The target was coenzyme PQQ synthesis protein D (PqqD) from Humibacillus xanthopallidus, a member of a family of small proteins that assist in making the cofactor pyrroloquinoline quinone. The binding site lay mainly on its β-strands and their connecting loops, with a helix to one side.

Target sequence: MSDDVEWGPASALSLRPVVDRLDTQDGTVVLVASGAAHRVVRLSHLGVEVLAAVGEGTTFDALEVAMLERLGPPPDGDLSRAVREAVRGLVEAGLLCVT

Starting nanobody sequence: QVQLVESGGGPVEAGGSLRLSCAASGRTFSILFMAWFRQAPGKEREFLSVLFWRSGRASIADSVKGRFTMSRDPAKITVYLQMNGLKPEDTAVYYCAALTRVDEEVADINDVMDDWGQGTQVTVSS

Residues are numbered sequentially along each chain, not by an antibody scheme. All structures and outcomes described here were computed, and none was measured in an experiment.

In the starting design, CDR1 and CDR2 covered a hydrophobic patch formed by target L22, V29, L31 and V40, while binder S55 and R57 engaged the neighboring target D20. CDR3 ran alongside a target strand, pairing its backbone with H38, V40 and R42. This design served as the first lead, and each variant was made from, and compared with, the current lead.

## Variant 1: position 52

F52Y was predicted to be damaging. In CDR2, F52 had rested against target D20, R21, L22 and L31, whereas the tyrosine variant could not be placed reliably on the target. The only addition was a hydroxyl, which may have lacked room or a hydrogen-bonding partner in this partly hydrophobic setting.

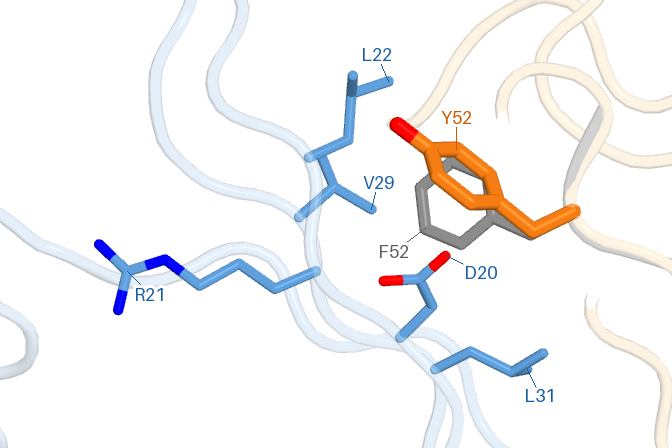
F52Y, laid onto the earlier design's pose near target D20, R21, L22 and L31, with the old side chain gray, the new one orange and target residues blue. Dashes in these pictures mark polar contacts in a single prediction; the discussion ignores those that don't recur across predictions.

## Variant 2: positions 33 and 50

F33L+V50I gave a poorer predicted binder. F33 in CDR1 had covered target V29, L31 and V40, and V50 in CDR2 had also touched L31. No dependable model of the new complex emerged. Both replacements were hydrophobic, so shape may have been the difficulty, although neither was tested alone.

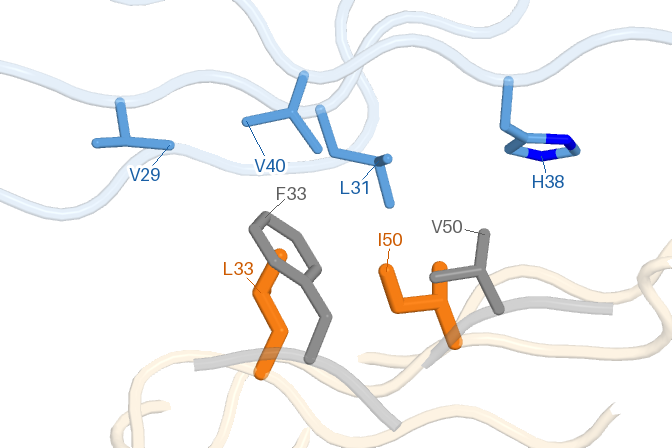
F33L+V50I with target V29, L31, H38 and V40.

## Variant 3: positions 107 and 108

A107L+D108L was computed to be unfavorable. A107 had paired its backbone with target V40, while D108 only grazed target H38 and R39. The variant's binding mode was uncertain. Two leucines may have crowded the CDR3 strand pairing, and one also removed a negative charge near the target arginine.

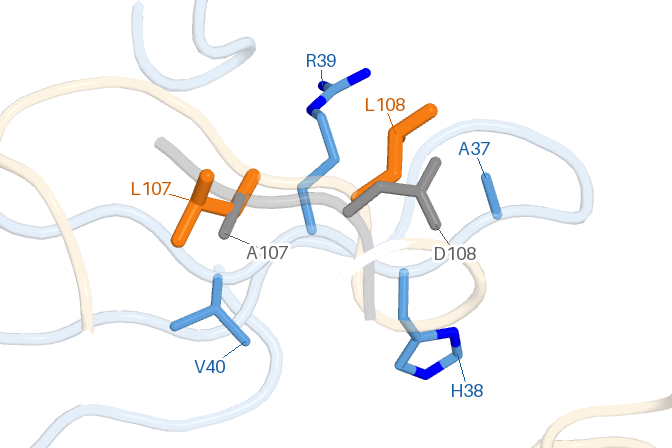
A107L+D108L with target A37, H38, R39 and V40.

## Variant 4: positions 33 and 103

F33M+D103Y was predicted to be advantageous. M33 kept only target V40 of the three residues that phenylalanine had touched. In CDR3, D103 had scarcely reached target R42, but Y103 formed a hydrogen bond to it through its backbone. That bond and the flexibility of methionine were both plausible contributors. The two substitutions entered the lead together.

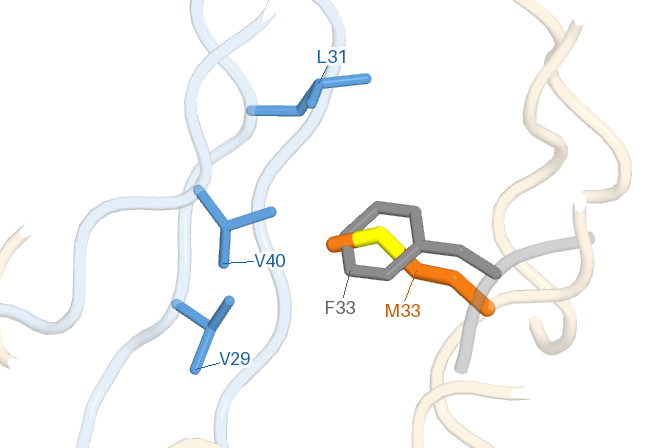
F33M with target V29, L31 and V40.

## Variant 5: positions 104 and 106

E104V+V106P was predicted to be severely harmful. E104 had made marginal contact with target R42, and V106 had leaned on target V41. The variant had no well-defined position on the target. Proline restricts backbone geometry and, between the pairing residues E105 and A107, could have distorted the strand, though the valine may have shared the blame.

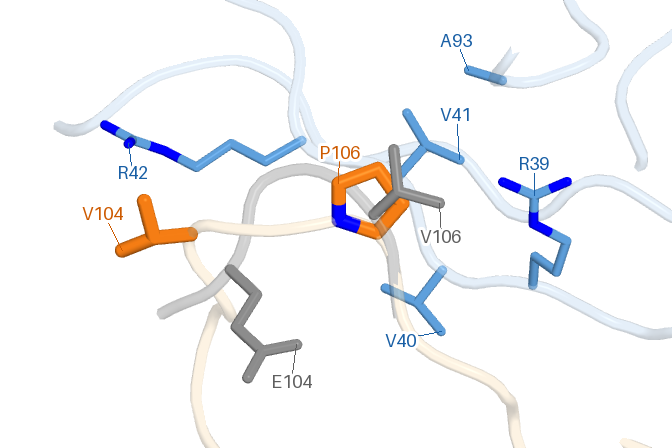
E104V+V106P with target R39, V40, V41, R42 and A93.

## Variant 6: positions 99 and 104

L99R+E104I produced a much poorer predicted binder. L99 in CDR3 had lain against target V40, with E104 at the fringe near target R42, and the new contacts could not be established. Arginine probably suited the nonpolar valine surface badly. However, this was also the second large loss involving a β-branched hydrophobic residue at position 104.

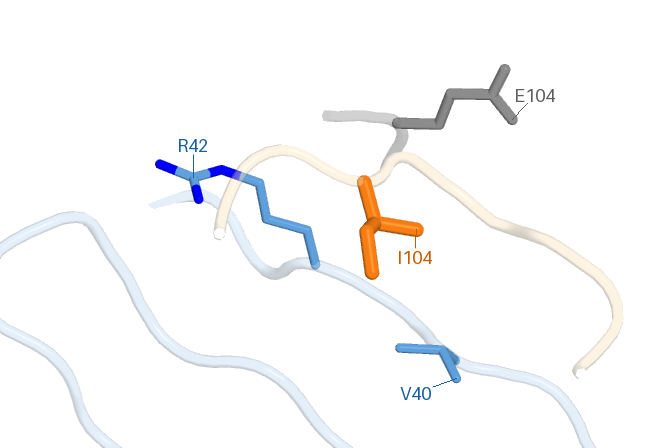
E104I with target V40 and R42.

## Variant 7: positions 33 and 107

M33F+A107I was computed to be unfavorable. M33 had contacted target V40 and A107 had bonded to its backbone, but the variant yielded no trustworthy arrangement. Since phenylalanine had been accommodated in the starting design, suspicion fell on isoleucine, which echoed the leucine in variant 3. The reversion could also have undone part of the earlier gain.

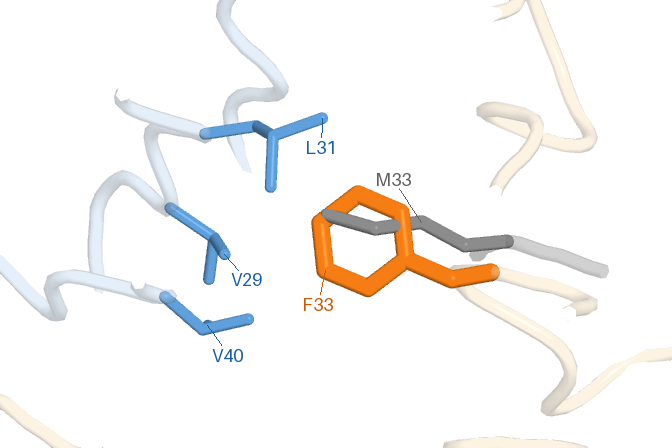
M33F with target V29, L31 and V40.

## Variant 8: positions 104 and 106

E104Q+V106M was predicted to be helpful. Q104 remained polar and, like the glutamate, hardly met target R42. Where V106 had reached only target V41, the longer M106 also touched R39 and the helical A93, a plausible source of the gain. Elsewhere, binder V102 acquired a backbone hydrogen bond to target D26, and binder R54 left target L22. This variant became the current lead.

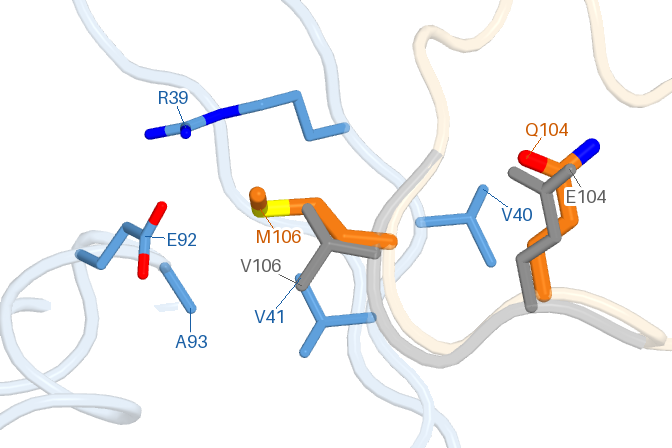
E104Q+V106M with target R39, V40, V41, E92 and A93.

## Variant 9: position 106

M106F alone was predicted to be damaging. Phenylalanine retained target R39 and V41 but lost A93, and binder V102 lost its backbone hydrogen bond to target R42. The rigid ring apparently fitted between strand and helix less well than a flexible chain, and may have shifted the adjoining part of CDR3.

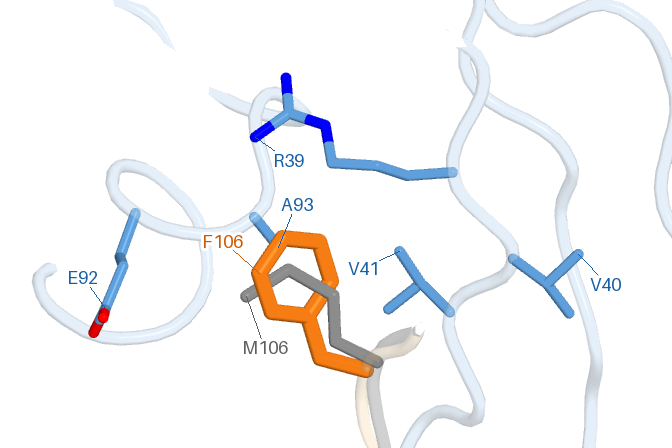
M106F with target R39, V40, V41, E92 and A93.

## Variant 10: positions 52 and 106

F52W+M106F was computed to be strongly unfavorable. In the lead, F52 spanned target V19 to L22 as well as L31, and M106 bridged strand and helix. Neither replacement could be located with confidence. The loss exceeded that of M106F alone, suggesting that tryptophan, like tyrosine, was too large for position 52.

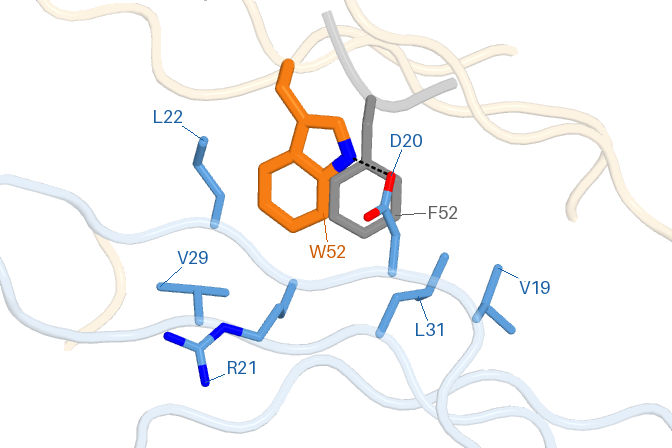
F52W with target V19, D20, R21, L22, V29 and L31.

## Variant 11: positions 57 and 109

R57G+I109F was predicted to be very harmful. R57 had formed a salt bridge with target D20, while I109 had met target H38 through both its side chain and its backbone. The resulting complex was unresolved. Glycine may have loosened CDR2, or the ring may have disturbed the end of the CDR3 pairing; their effects could not be separated.

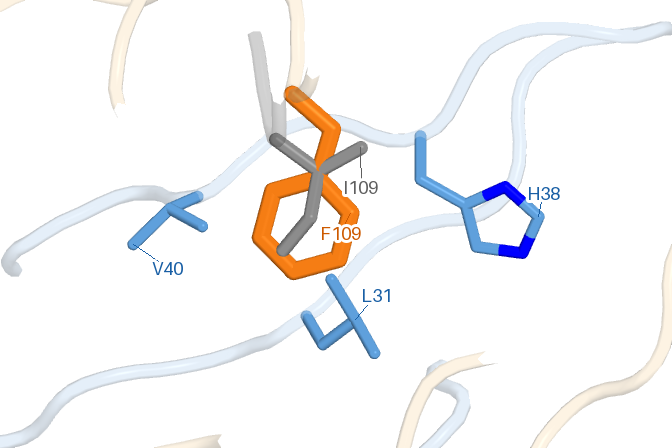
I109F with target L31, H38 and V40.

## Variant 12: positions 101 and 108

R101K+D108E was a poorer predicted binder. The longer E108 gained a salt bridge with target R39, which aspartate had only brushed. K101, however, gave up the arginine's salt bridge to target D26 and its contact with Q25, and binder V102 also lost its bond to D26. Amid other small packing shifts, the new ion pair seemingly failed to repay the loosened hold on this target loop.

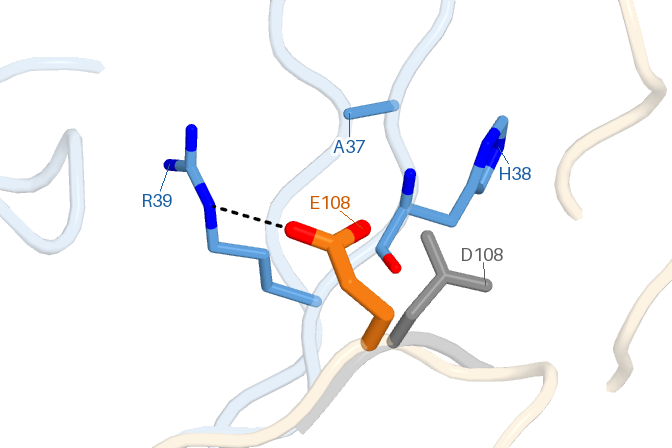
D108E with target A37, H38 and R39.

## Variant 13: positions 57 and 106

R57Y+M106F was predicted to be highly damaging. It removed the arginine that paired with target D20 and the methionine that reached target A93, leaving no credible model of the complex. Because M106F alone had cost less, tyrosine probably added a penalty of its own, perhaps through its bulk.

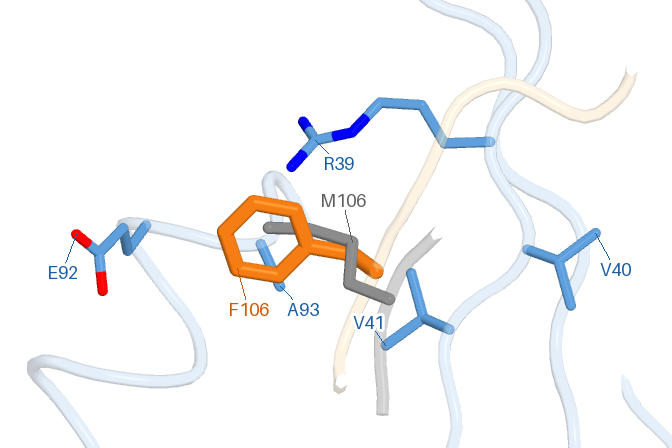
M106F with target R39, V40, V41, E92 and A93.

## Variant 14: position 57

R57T was computed to be favorable. Threonine exchanged the salt bridge with target D20 for a hydrogen bond and added contact with target V19. A positive charge was therefore unnecessary here. A compact, β-branched polar residue appeared to suit the position better than long arginine, bulky tyrosine or, possibly, glycine. T57 was carried forward.

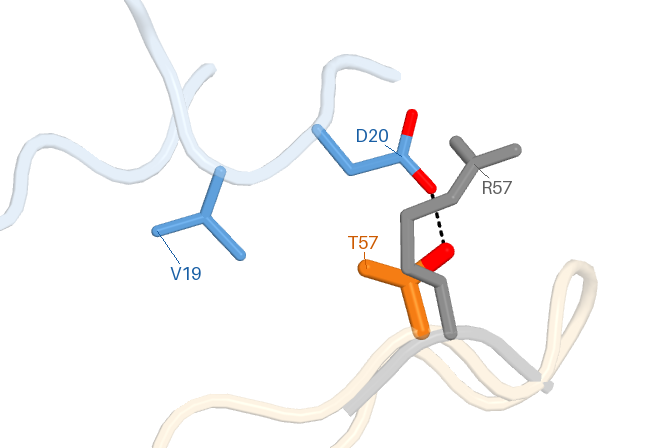
R57T with target V19 and D20.

## Variant 15: positions 52 and 107

F52V+A107N gave a better predicted binder. V52 kept only target D20 and L22 from the phenylalanine's broad footprint, while binder M33 and V50 now reached target L31. N107 preserved the backbone pairing with target V40, packed against it and added a side-chain hydrogen bond to its backbone, which leucine and isoleucine could not have supplied. Binder T57 lost target D20, and binder M106 lost target R39. Both substitutions joined the lead, with the credit undivided.

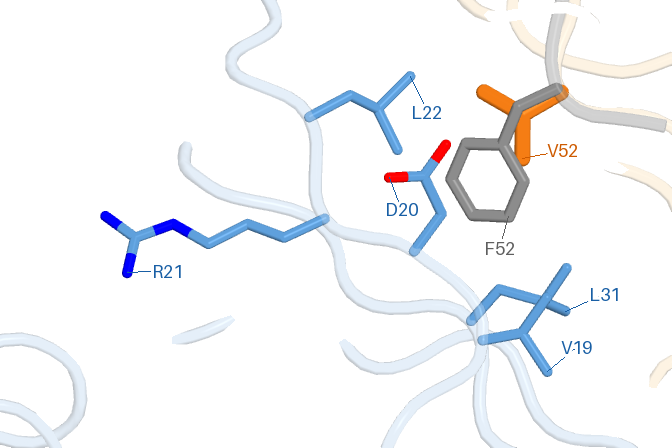
F52V with target V19, D20, R21, L22 and L31.

## Variant 16: positions 59 and 101

S59A+R101N was predicted to be harmful. A59 still touched target V19 but lacked the hydroxyl that had bonded to target H38. N101, shorter and neutral, no longer held target Q25 or D26, and binder V102 again lost its bond to D26. Regained packing by binder T57 and M106 apparently did not offset these polar losses.

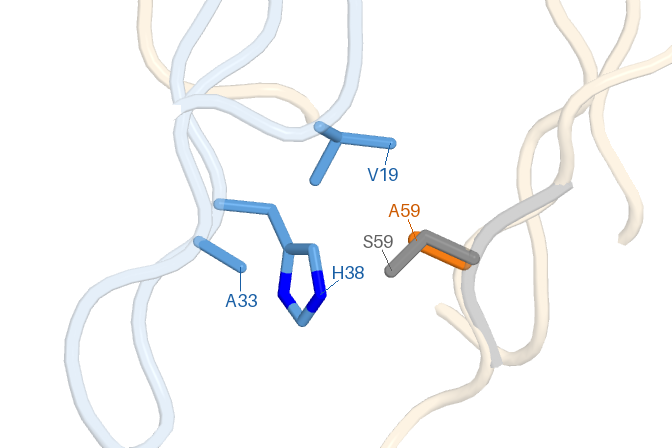
S59A with target V19, A33 and H38.

## Variant 17: positions 52 and 106

V52F+M106R was computed to be unfavorable. F52 recovered its wide footprint, and R106 kept target A93 while adding a salt bridge to E92 and a hydrogen bond to the G89 backbone. Binder T57 also regained target D20. Against this, binder M33, R101 and V102 lost contacts with target L31, Q25 and D26, respectively. Those losses may have mattered more, but the contacts did not clearly explain the result.

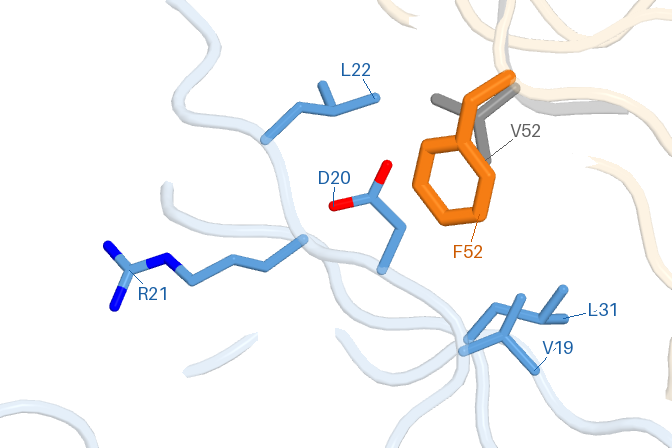
V52F with target V19, D20, R21, L22 and L31.

## Variant 18: position 102

V102R yielded a far poorer predicted binder. V102 had nestled against target V29 and V40 while its backbone bonded to target D26 and R42. Arginine made no stable contact, and binder R101 and L32 lost packing on target T24 to D26. Binder Y103 and V112 moved against target V40, suggesting that CDR3 had rearranged because this hydrophobic spot could not house a long, charged side chain.

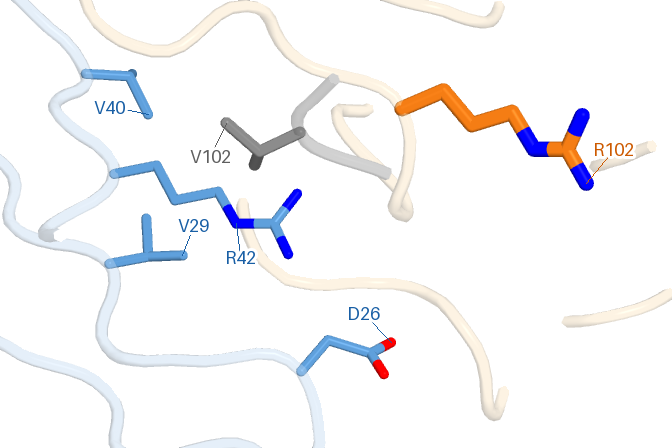
V102R with target D26, V29, V40 and R42.

## Variant 19: positions 52 and 55

V52N+S55R was predicted to be severely damaging. N52 retained the valine's contacts and added a hydrogen bond to target D20, and R55 replaced the serine's hydrogen bond to D20 with a salt bridge. Yet binder M33 shifted from target V40 to L22, while binder S59 and R101 lost target V19 and Q25. Concentrating polar groups on one aspartate may have pulled the nanobody off its hydrophobic seat.

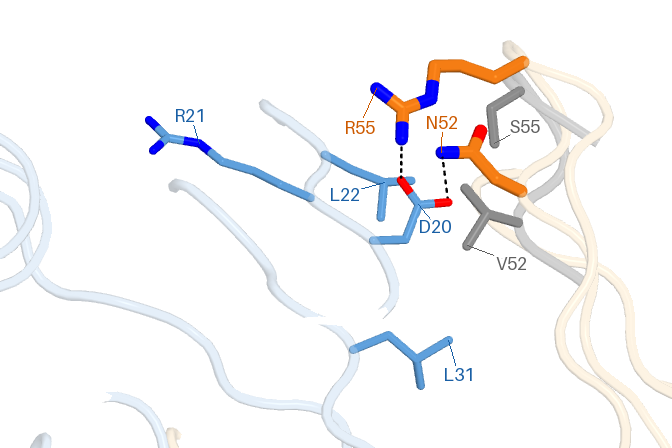
V52N+S55R with target D20, R21, L22 and L31.

## The resulting design

The best design overall was variant 15, which carried F33M+F52V+R57T+D103Y+E104Q+V106M+A107N. It was a far better predicted binder than the starting nanobody, and its interface was modelled with confidence.

Final nanobody sequence: QVQLVESGGGPVEAGGSLRLSCAASGRTFSILMMAWFRQAPGKEREFLSVLVWRSGTASIADSVKGRFTMSRDPAKITVYLQMNGLKPEDTAVYYCAALTRVYQEMNDINDVMDDWGQGTQVTVSS

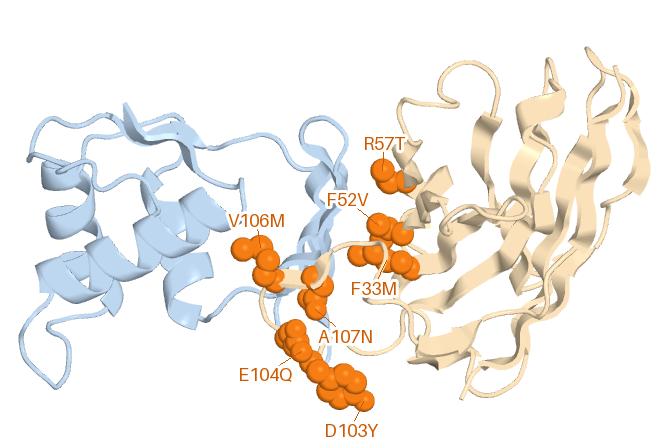
The whole final complex, with the target pale blue, the binder pale orange and side chains that differ from the start as orange spheres.

## What the predictions favored

The predictions favored a CDR3 that paired with the target strand, with binder residues 105, 107 and 109 bonded to the backbone of target R42, V40 and H38. Within that stretch, they preferred asparagine at 107, able to bond to the strand itself, and flexible methionine at 106, facing target A93. Glutamine at 104 and tyrosine at 103, whose backbone bonded to target R42, accompanied gains but were never tested alone.

The hydrophobic patch of target L22, V29, L31 and V40 was best covered by modest nonpolar side chains: binder L32, M33, V50, V52, L99 and especially V102. Around it, the favored polar residues were arginine at 101 for target D26, serines at 55 and 59 for target D20 and H38, and a compact threonine at 57.

The clearest features to avoid were arginine at 102, rings larger than phenylalanine at 52, and phenylalanine at 106. Paired substitutions also cautioned against proline at 106, branched hydrophobic residues at 104 or 107, tyrosine at 57 and arginine at 99. New salt bridges to target D20, R39 or E92 did not improve predicted binding in variants that gave up established contacts elsewhere.